The target was a PTS sugar transporter from Streptomyces, or possibly a single domain of it.

Target sequence: MPDPEENAPDIDGIIKGLGGPENVQDSSTHNHDLLVVVRDVSLVDEGALKAAGAAKVSRHSETSSFKIAIGPDVDAVVWAIES

The site combined a helix, running from V74 to E82, with the neighboring strand and loop around D26 to N31. It offered the broad aromatic ring of W79, several exposed backbone groups, and the acidic side chains D26, D75 and E82.

The starting design was a 94-residue minibinder: SVSLADALREFDRFSAEILRDLRARLEALGIPDVDGAIAQFRAFLEKQRTRLIENFPSDEDDYREKMQHLKDKVRRQQDFPIRQLAAAAAAAAN

Backbone model:
């Protein structure tokens, strides 16, 4: 069985792609997806997120909310953002 | 409606319960630096408390859902350190 953690995220890269920790108003998880609300959408760099290990980046229509497919290490990302 | 002071009391009671449970679980696993692990999780809880203050819901109906979401987030994150530390303890026991 392929190891989903073979794509273990570059946590610092994810945070940078979100515009830095100050740009994150809230972060949480659903299954293996990172759910974030950001202050300034223009600071979110989807290419950087994908380069850092995000499989998919989805923005809720016209909101500042994103769903980012990370995988089983998603809790480590929230931990890094929130601590 | 719920005041910020009431919200913080609710969160602080929840946090105390979470920290007691985490300490008990870490002690049961034989983790050598339980105090260090607790200190790290307390820092996580303090950041959540700060965000509750900064983003306190103006809508009373919204408060209940956001507080439950916050509690669920904390419970999920509590499990993450336990999984990491248990795996490390198992590896060290070879």
């Amino acid at each position: 069985m392929p190891d989903p953690e073979e794509n273990a995220p570059d946590i610092d890269g994810i945070i940078k792609g979100l515009g830095g920790p100050e740009n994150v108003q809230d972060s949480s998880t659903h299954n293996h997806d990172l759910l974030v609300v950001v202050r300034d959408v223009s600071l979110v760099d989807e290419g950087a997120l994908k380069a850092a290990g995000a499989a998919k980046v989805s923005r809720h229509s016209e909101t500042s909310s994103f769903k980012i497919a990370i995988g089983p290490d998603v809790d480590a990302v929230v931990w890094a953002i929130e601590s | 409606s719920v005041s910020l002071a009431d919200a913080l009391r609710e969160f602080d009671r929840f946090s105390a319960e979470i920290l007691r449970d985490l300490r008990a679980r870490l002690e049961a696993l034989g983790i050598p630096d339980v105090d260090g692990a607790i200190a790290q999780f307390r820092a996580f809880l303090e950041k959540q408390r700060t965000r509750l203050i900064e983003n306190f819901p103006s809508d009373e109906d919204d408060y209940r859902e956001k507080m439950q979401h916050l509690k669920d987030k904390v419970r999920r994150q509590q499990d993450f350190p336990i999984r990491q530390l248990a795996a490390a303890a198992a590896a060290a026991a070879n």

Its second and third helices faced the site. Each variant was compared with the parent sequence, meaning the best design up to that point. All structures were computed, and every statement about binding is a prediction drawn from a modelled interface rather than a measurement.

## Variant 1: K73->T and Q77->Y

With K73->T and Q77->Y in helix 3, the binder was far less likely to bind, by the model. K73 had formed salt bridges with the target's D26 and E82 and a hydrogen bond to the S27 backbone. Q77 had hydrogen-bonded to target D75 and rested against V78. The variant could not be placed reliably, and the two changes could not be judged separately.

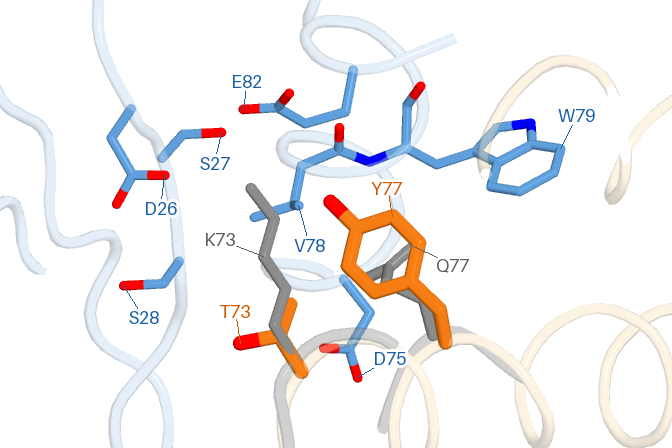
K73->T and Q77->Y are overlaid on the earlier pose near D26, D75, V78 and E82, with old side chains gray, new ones orange and target residues blue. Here and below, any dashes link polar atoms that lie close in one sampled model; the description keeps to bonds found in a majority of the models.

## Variant 2: K47->I and K73->S

Pairing K47->I in helix 2 with K73->S was predicted to be severely damaging. K47 had hydrogen-bonded to the backbone of target I81 and lain along E82 and S83. Isoleucine cannot donate that bond, and serine lacks lysine's reach and charge. Either loss might explain why no dependable pose emerged.

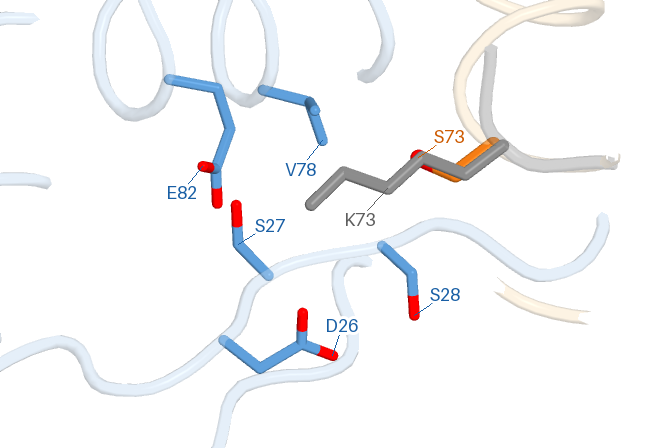
K73->S is overlaid on the earlier pose beside target D26, S27 and E82.

## Variant 3: E54->D

E54->D, in helix 2, was predicted to be tolerated, with no real gain. The glutamate had only grazed target R39, and the shorter aspartate kept no lasting contact. Elsewhere, binder H69 gained a hydrogen bond to target D26. The parent sequence was retained.

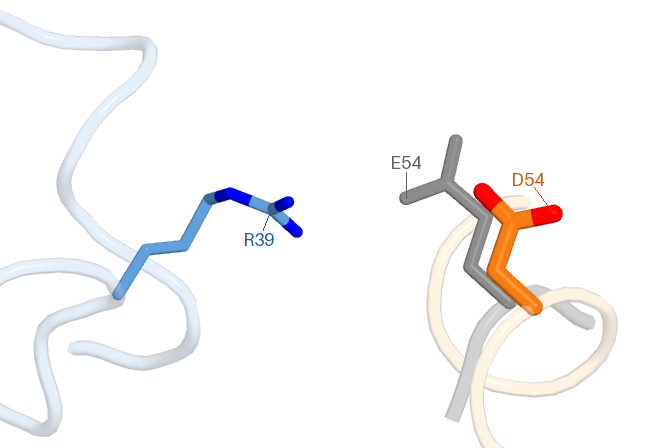
E54->D is shown with target R39.

## Variant 4: R76->D

The modelled interface deteriorated with R76->D in helix 3. The arginine had linked two parts of the target, hydrogen-bonding to T29 and the N31 backbone while forming a salt bridge with D75. The variant's pose was uncertain, but a short acid would be expected to lose those bonds and repel D75.

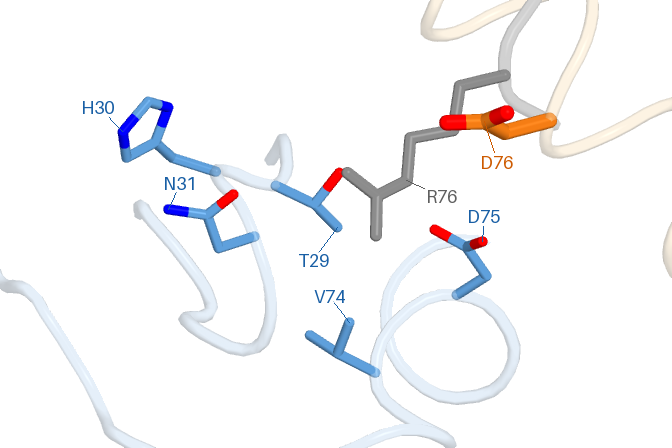
R76->D is shown among target T29, N31 and D75.

## Variant 5: Q40->M and K73->E

Q40->M in helix 2, together with K73->E, left the binder much less likely to bind, by the model. Q40 had merely brushed target W79, whereas K73 had bridged D26 and E82. Placing a negative charge between those acids was the more plausible cause, although the paired changes and an unreliable pose left this unproven.

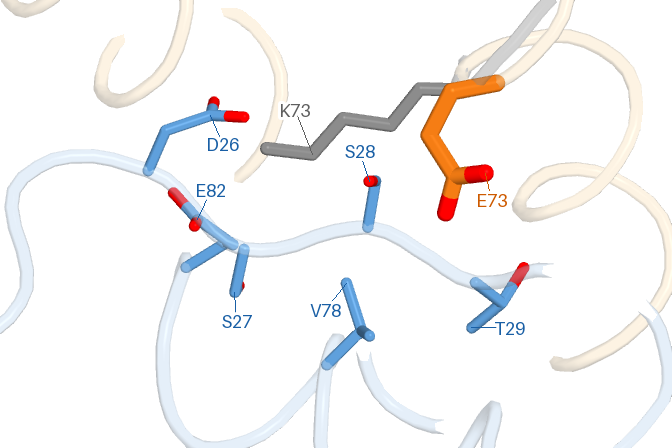
K73->E is overlaid on the earlier pose near target D26, S27 and E82.

## Variant 6: K47->E

K47->E alone made the modelled interface deteriorate sharply, and no trustworthy pose was found. Lysine had met the end of the target helix, where backbone carbonyls tend to welcome positive charge. Glutamate could not donate the hydrogen bond to I81 and probably repelled nearby E82.

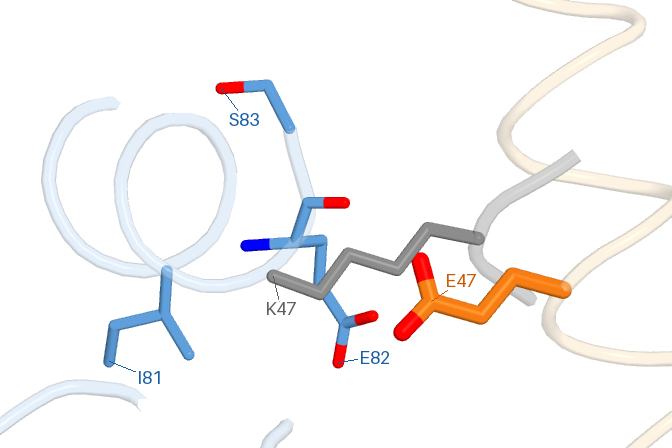
K47->E is shown beside target I81, E82 and S83.

## Variant 7: F44->L and Q48->N

The helix 2 changes F44->L and Q48->N were predicted to be highly damaging. F44 had pressed against target W79 and E82, and Q48 had hydrogen-bonded to E82. Both replacements kept the general chemistry but were smaller, so lost reach may have mattered. The model settled on no convincing pose, and neither change was tested alone.

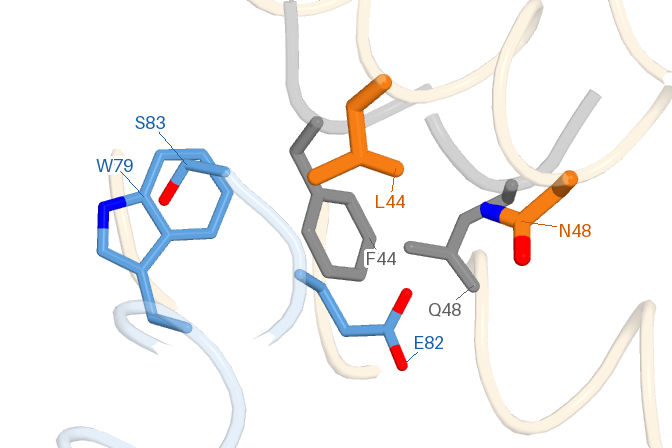
F44->L and Q48->N are shown with target W79, E82 and S83.

## Variant 8: Q40->Y

Q40->Y made the binder less likely to bind, by the model. Tyrosine lay against target W79, which glutamine had hardly reached, and binder K73 added a contact with target S28. These gains did not explain the decline, a reminder that more contact need not mean a better design.

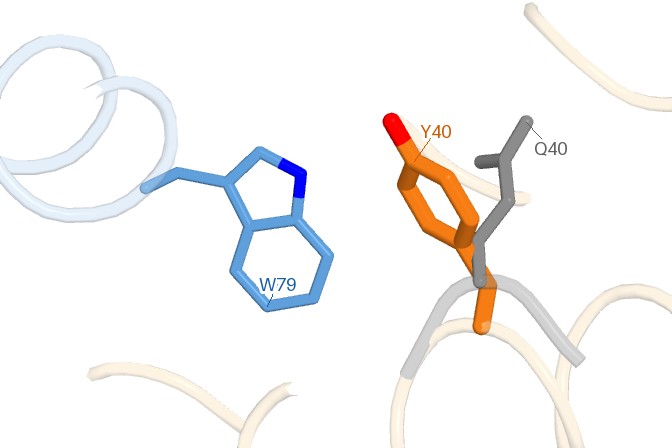
Q40->Y is shown next to target W79.

## Variant 9: H69->R

The modelled interface was essentially unchanged by H69->R in helix 3. Histidine had skimmed target D26 and S28, and arginine made no persistent contact. Extra positive charge near an acidic patch apparently offered little without a partner in reach.

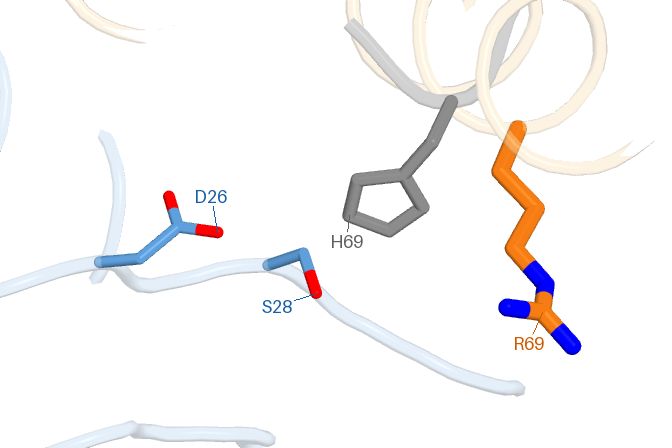
H69->R is shown near target D26 and S28.

## Variant 10: F80->Y

F80->Y, in helix 3, was predicted to be neutral. Phenylalanine had covered target D75, A76 and W79. Tyrosine kept A76 and W79 but no longer lay against D75, suggesting that the ring still served while the hydroxyl added nothing useful.

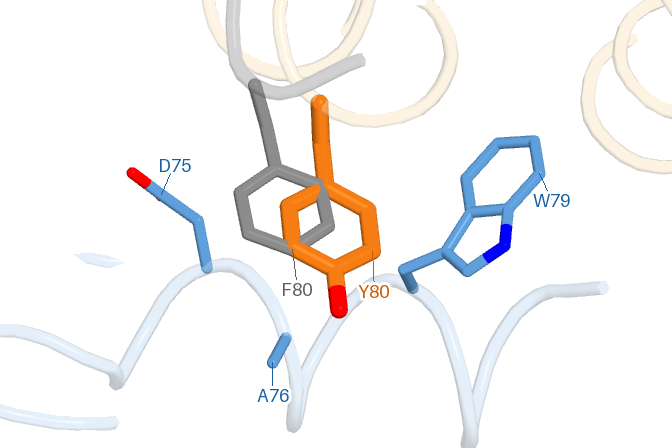
F80->Y is shown against target D75, A76 and W79.

## Variant 11: F80->L

With F80->L, the binder was about as likely to bind as the parent sequence, by the model. Leucine kept target D75 and A76 but gave up W79, and binder Q77 lost its hydrogen bond to D75. A sizeable hydrophobic side chain seemed sufficient here, aromatic or not.

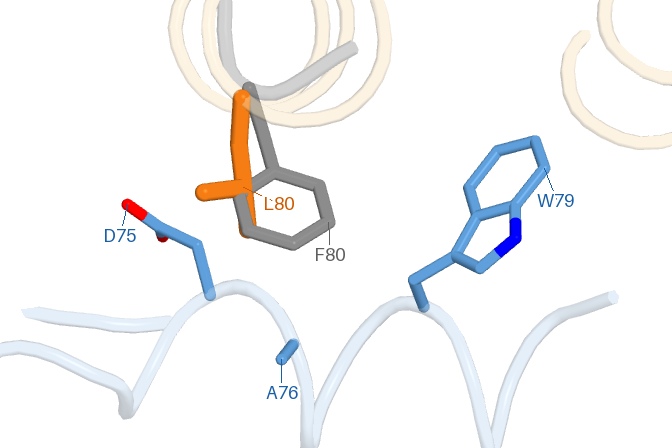
F80->L is shown with target D75, A76 and W79.

## Variant 12: R83->Q

R83->Q, farther along helix 3, was predicted to be tolerated. The salt bridge to target D75 disappeared, and glutamine found no regular partner. Binder R76 also paired with D75, which may have made this bridge dispensable. The starting design remained the parent sequence.

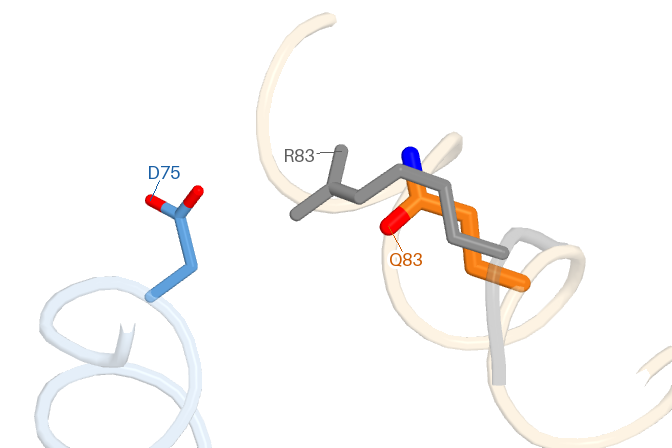
R83->Q is shown near target D75.

## Variant 13: Q40->L

The modelled interface improved with Q40->L, which was carried forward. Like glutamine, leucine only brushed target W79. The differences lay farther along helix 2: binder E54 gained a salt bridge with target R39, while binder R51 settled against E82 and came near the like-charged R39. Leucine, which favors helices, may have subtly reseated this one in a way that bulky tyrosine had not.

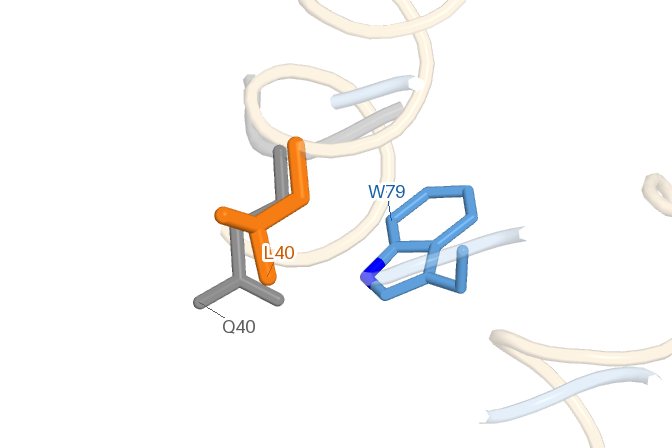
Q40->L is shown beside target W79.

## Variant 14: R76->F

R76->F was predicted to be strongly damaging, and the binder could not be positioned with confidence. A phenyl ring could replace neither arginine's hydrogen bonds to target T29 and N31 nor its salt bridge with D75. Taken with the aspartate result, this suggested a need for a long, positively charged donor.

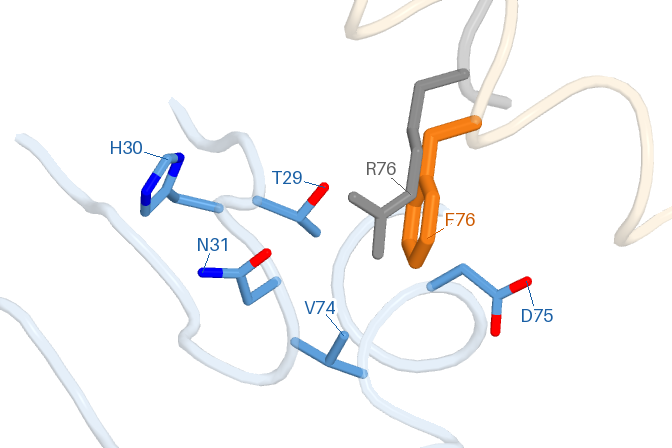
R76->F is shown among target T29, N31 and D75.

## Variant 15: Q77->M and F80->P

Combining Q77->M with F80->P made the binder less likely to bind, by the model. Methionine lay against target D75, V78 and W79 but lacked glutamine's hydrogen bonds to D75. Proline touched only D75, abandoning A76 and W79, and may have distorted helix 3. The recently gained E54 and R51 contacts also vanished. Neither change could be singled out.

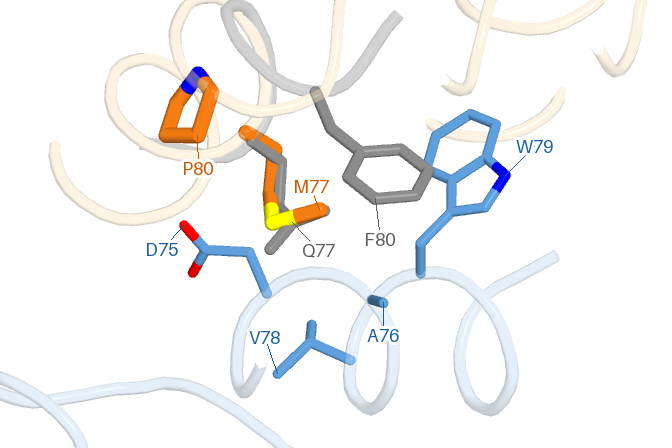
Q77->M and F80->P are shown with target D75, A76, V78 and W79.

## Variant 16: K73->R

Under K73->R, the modelled interface deteriorated greatly, leaving no credible pose. Arginine preserved the charge, so charge alone was evidently insufficient. Lysine's compact tip probably fitted among target D26, E82 and the S27 backbone in a way the broad guanidinium group could not. This agreed with the earlier variants that had lost K73.

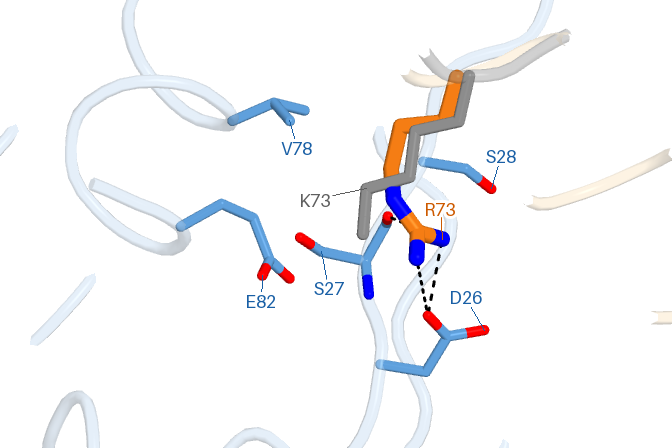
K73->R is shown among target D26, S27 and E82.

## Variant 17: K47->G

K47->G was predicted to be damaging. Glycine lost the hydrogen bond to the target I81 backbone and scarcely met E82, and the bridge from binder E54 to target R39 also went. The decline was milder than with glutamate, though from a different parent sequence, consistent with removing a useful charge costing less than reversing it.

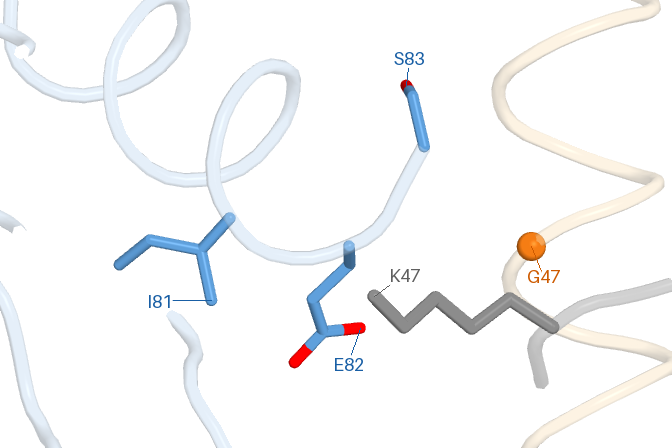
K47->G is shown beside target I81, E82 and S83.

## Variant 18: S15->E and A87->K

S15->E in helix 1 and A87->K in helix 3 were together predicted to be advantageous, and both entered the parent sequence. Neither position engaged the target consistently before or after, and binder Q77 lost its hydrogen bond to the target D75 backbone. The contacts did not account for the gain, which might have come through the binder's own fold.

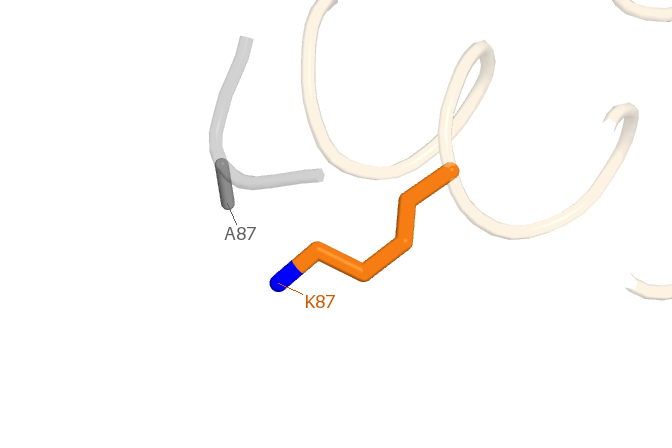
A87->K is shown with the old binder overlaid on the new pose, with no target residue close enough to draw.

## Variant 19: P81->H

P81->H, in helix 3, made the binder far more likely to bind, by the model, and was kept. Proline had made no lasting contact, whereas histidine rested against target W79. Binder Q77 exchanged its hydrogen bond to the D75 side chain for bonds to the D75 and W79 backbones, and binder N55 gained one to target Q25. Removing proline may have regularized the helix while the new ring helped enclose W79.

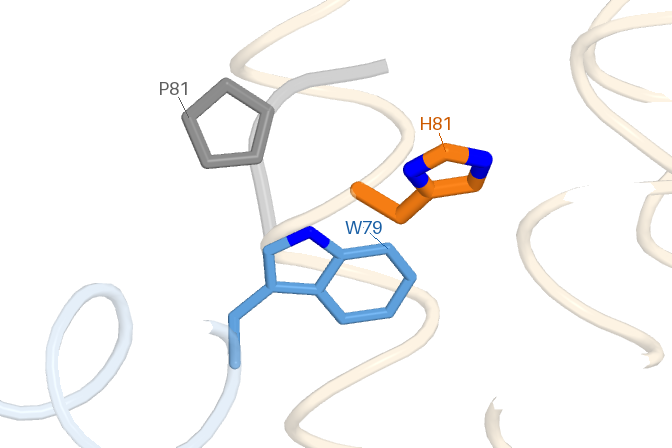
P81->H is shown beside target W79, with the old binder overlaid on the new pose.

## The final design

The best design carried S15->E, Q40->L, P81->H and A87->K. It had a confidently modelled interface and was predicted to be far more likely to bind than the starting design.

Final sequence: SVSLADALREFDRFEAEILRDLRARLEALGIPDVDGAIALFRAFLEKQRTRLIENFPSDEDDYREKMQHLKDKVRRQQDFHIRQLAKAAAAAAN

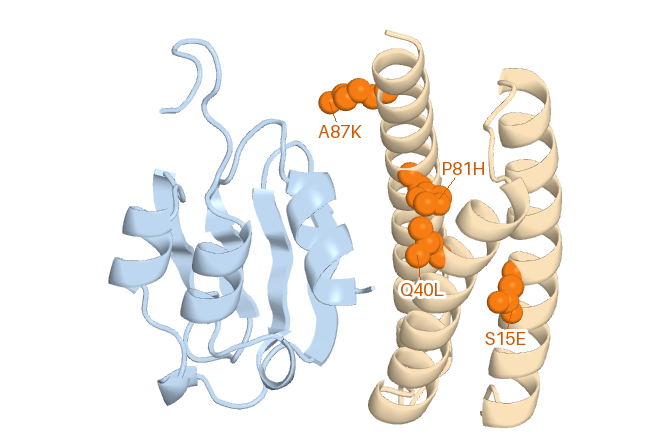
The final complex is shown with the target pale blue, the binder pale orange and the changed side chains as orange spheres.

## What the target wanted

The predictions favored precisely placed positive charges on the binder: lysine at 73 between target D26 and E82, arginine at 76 spanning T29, N31 and D75, and lysine at 47 by the I81 backbone. Binder Q48 and R51 also engaged E82, while E54 and N55 extended the interface to target R39 and Q25.

Around target W79, the favored design placed binder F41, F44, F80 and H81, with Q77 supplying hydrogen bonds. Position 80 accepted tyrosine or leucine, and position 40 did best with leucine. The tested changes at 54, 69 and 83 mattered little.

The predictions argued against acids at 47 or 76, glycine at 47, phenylalanine at 76, tyrosine at 40, and even arginine at 73. They also disfavored shrinking F44 and Q48 together and, more tentatively, proline in the part of helix 3 that faced W79.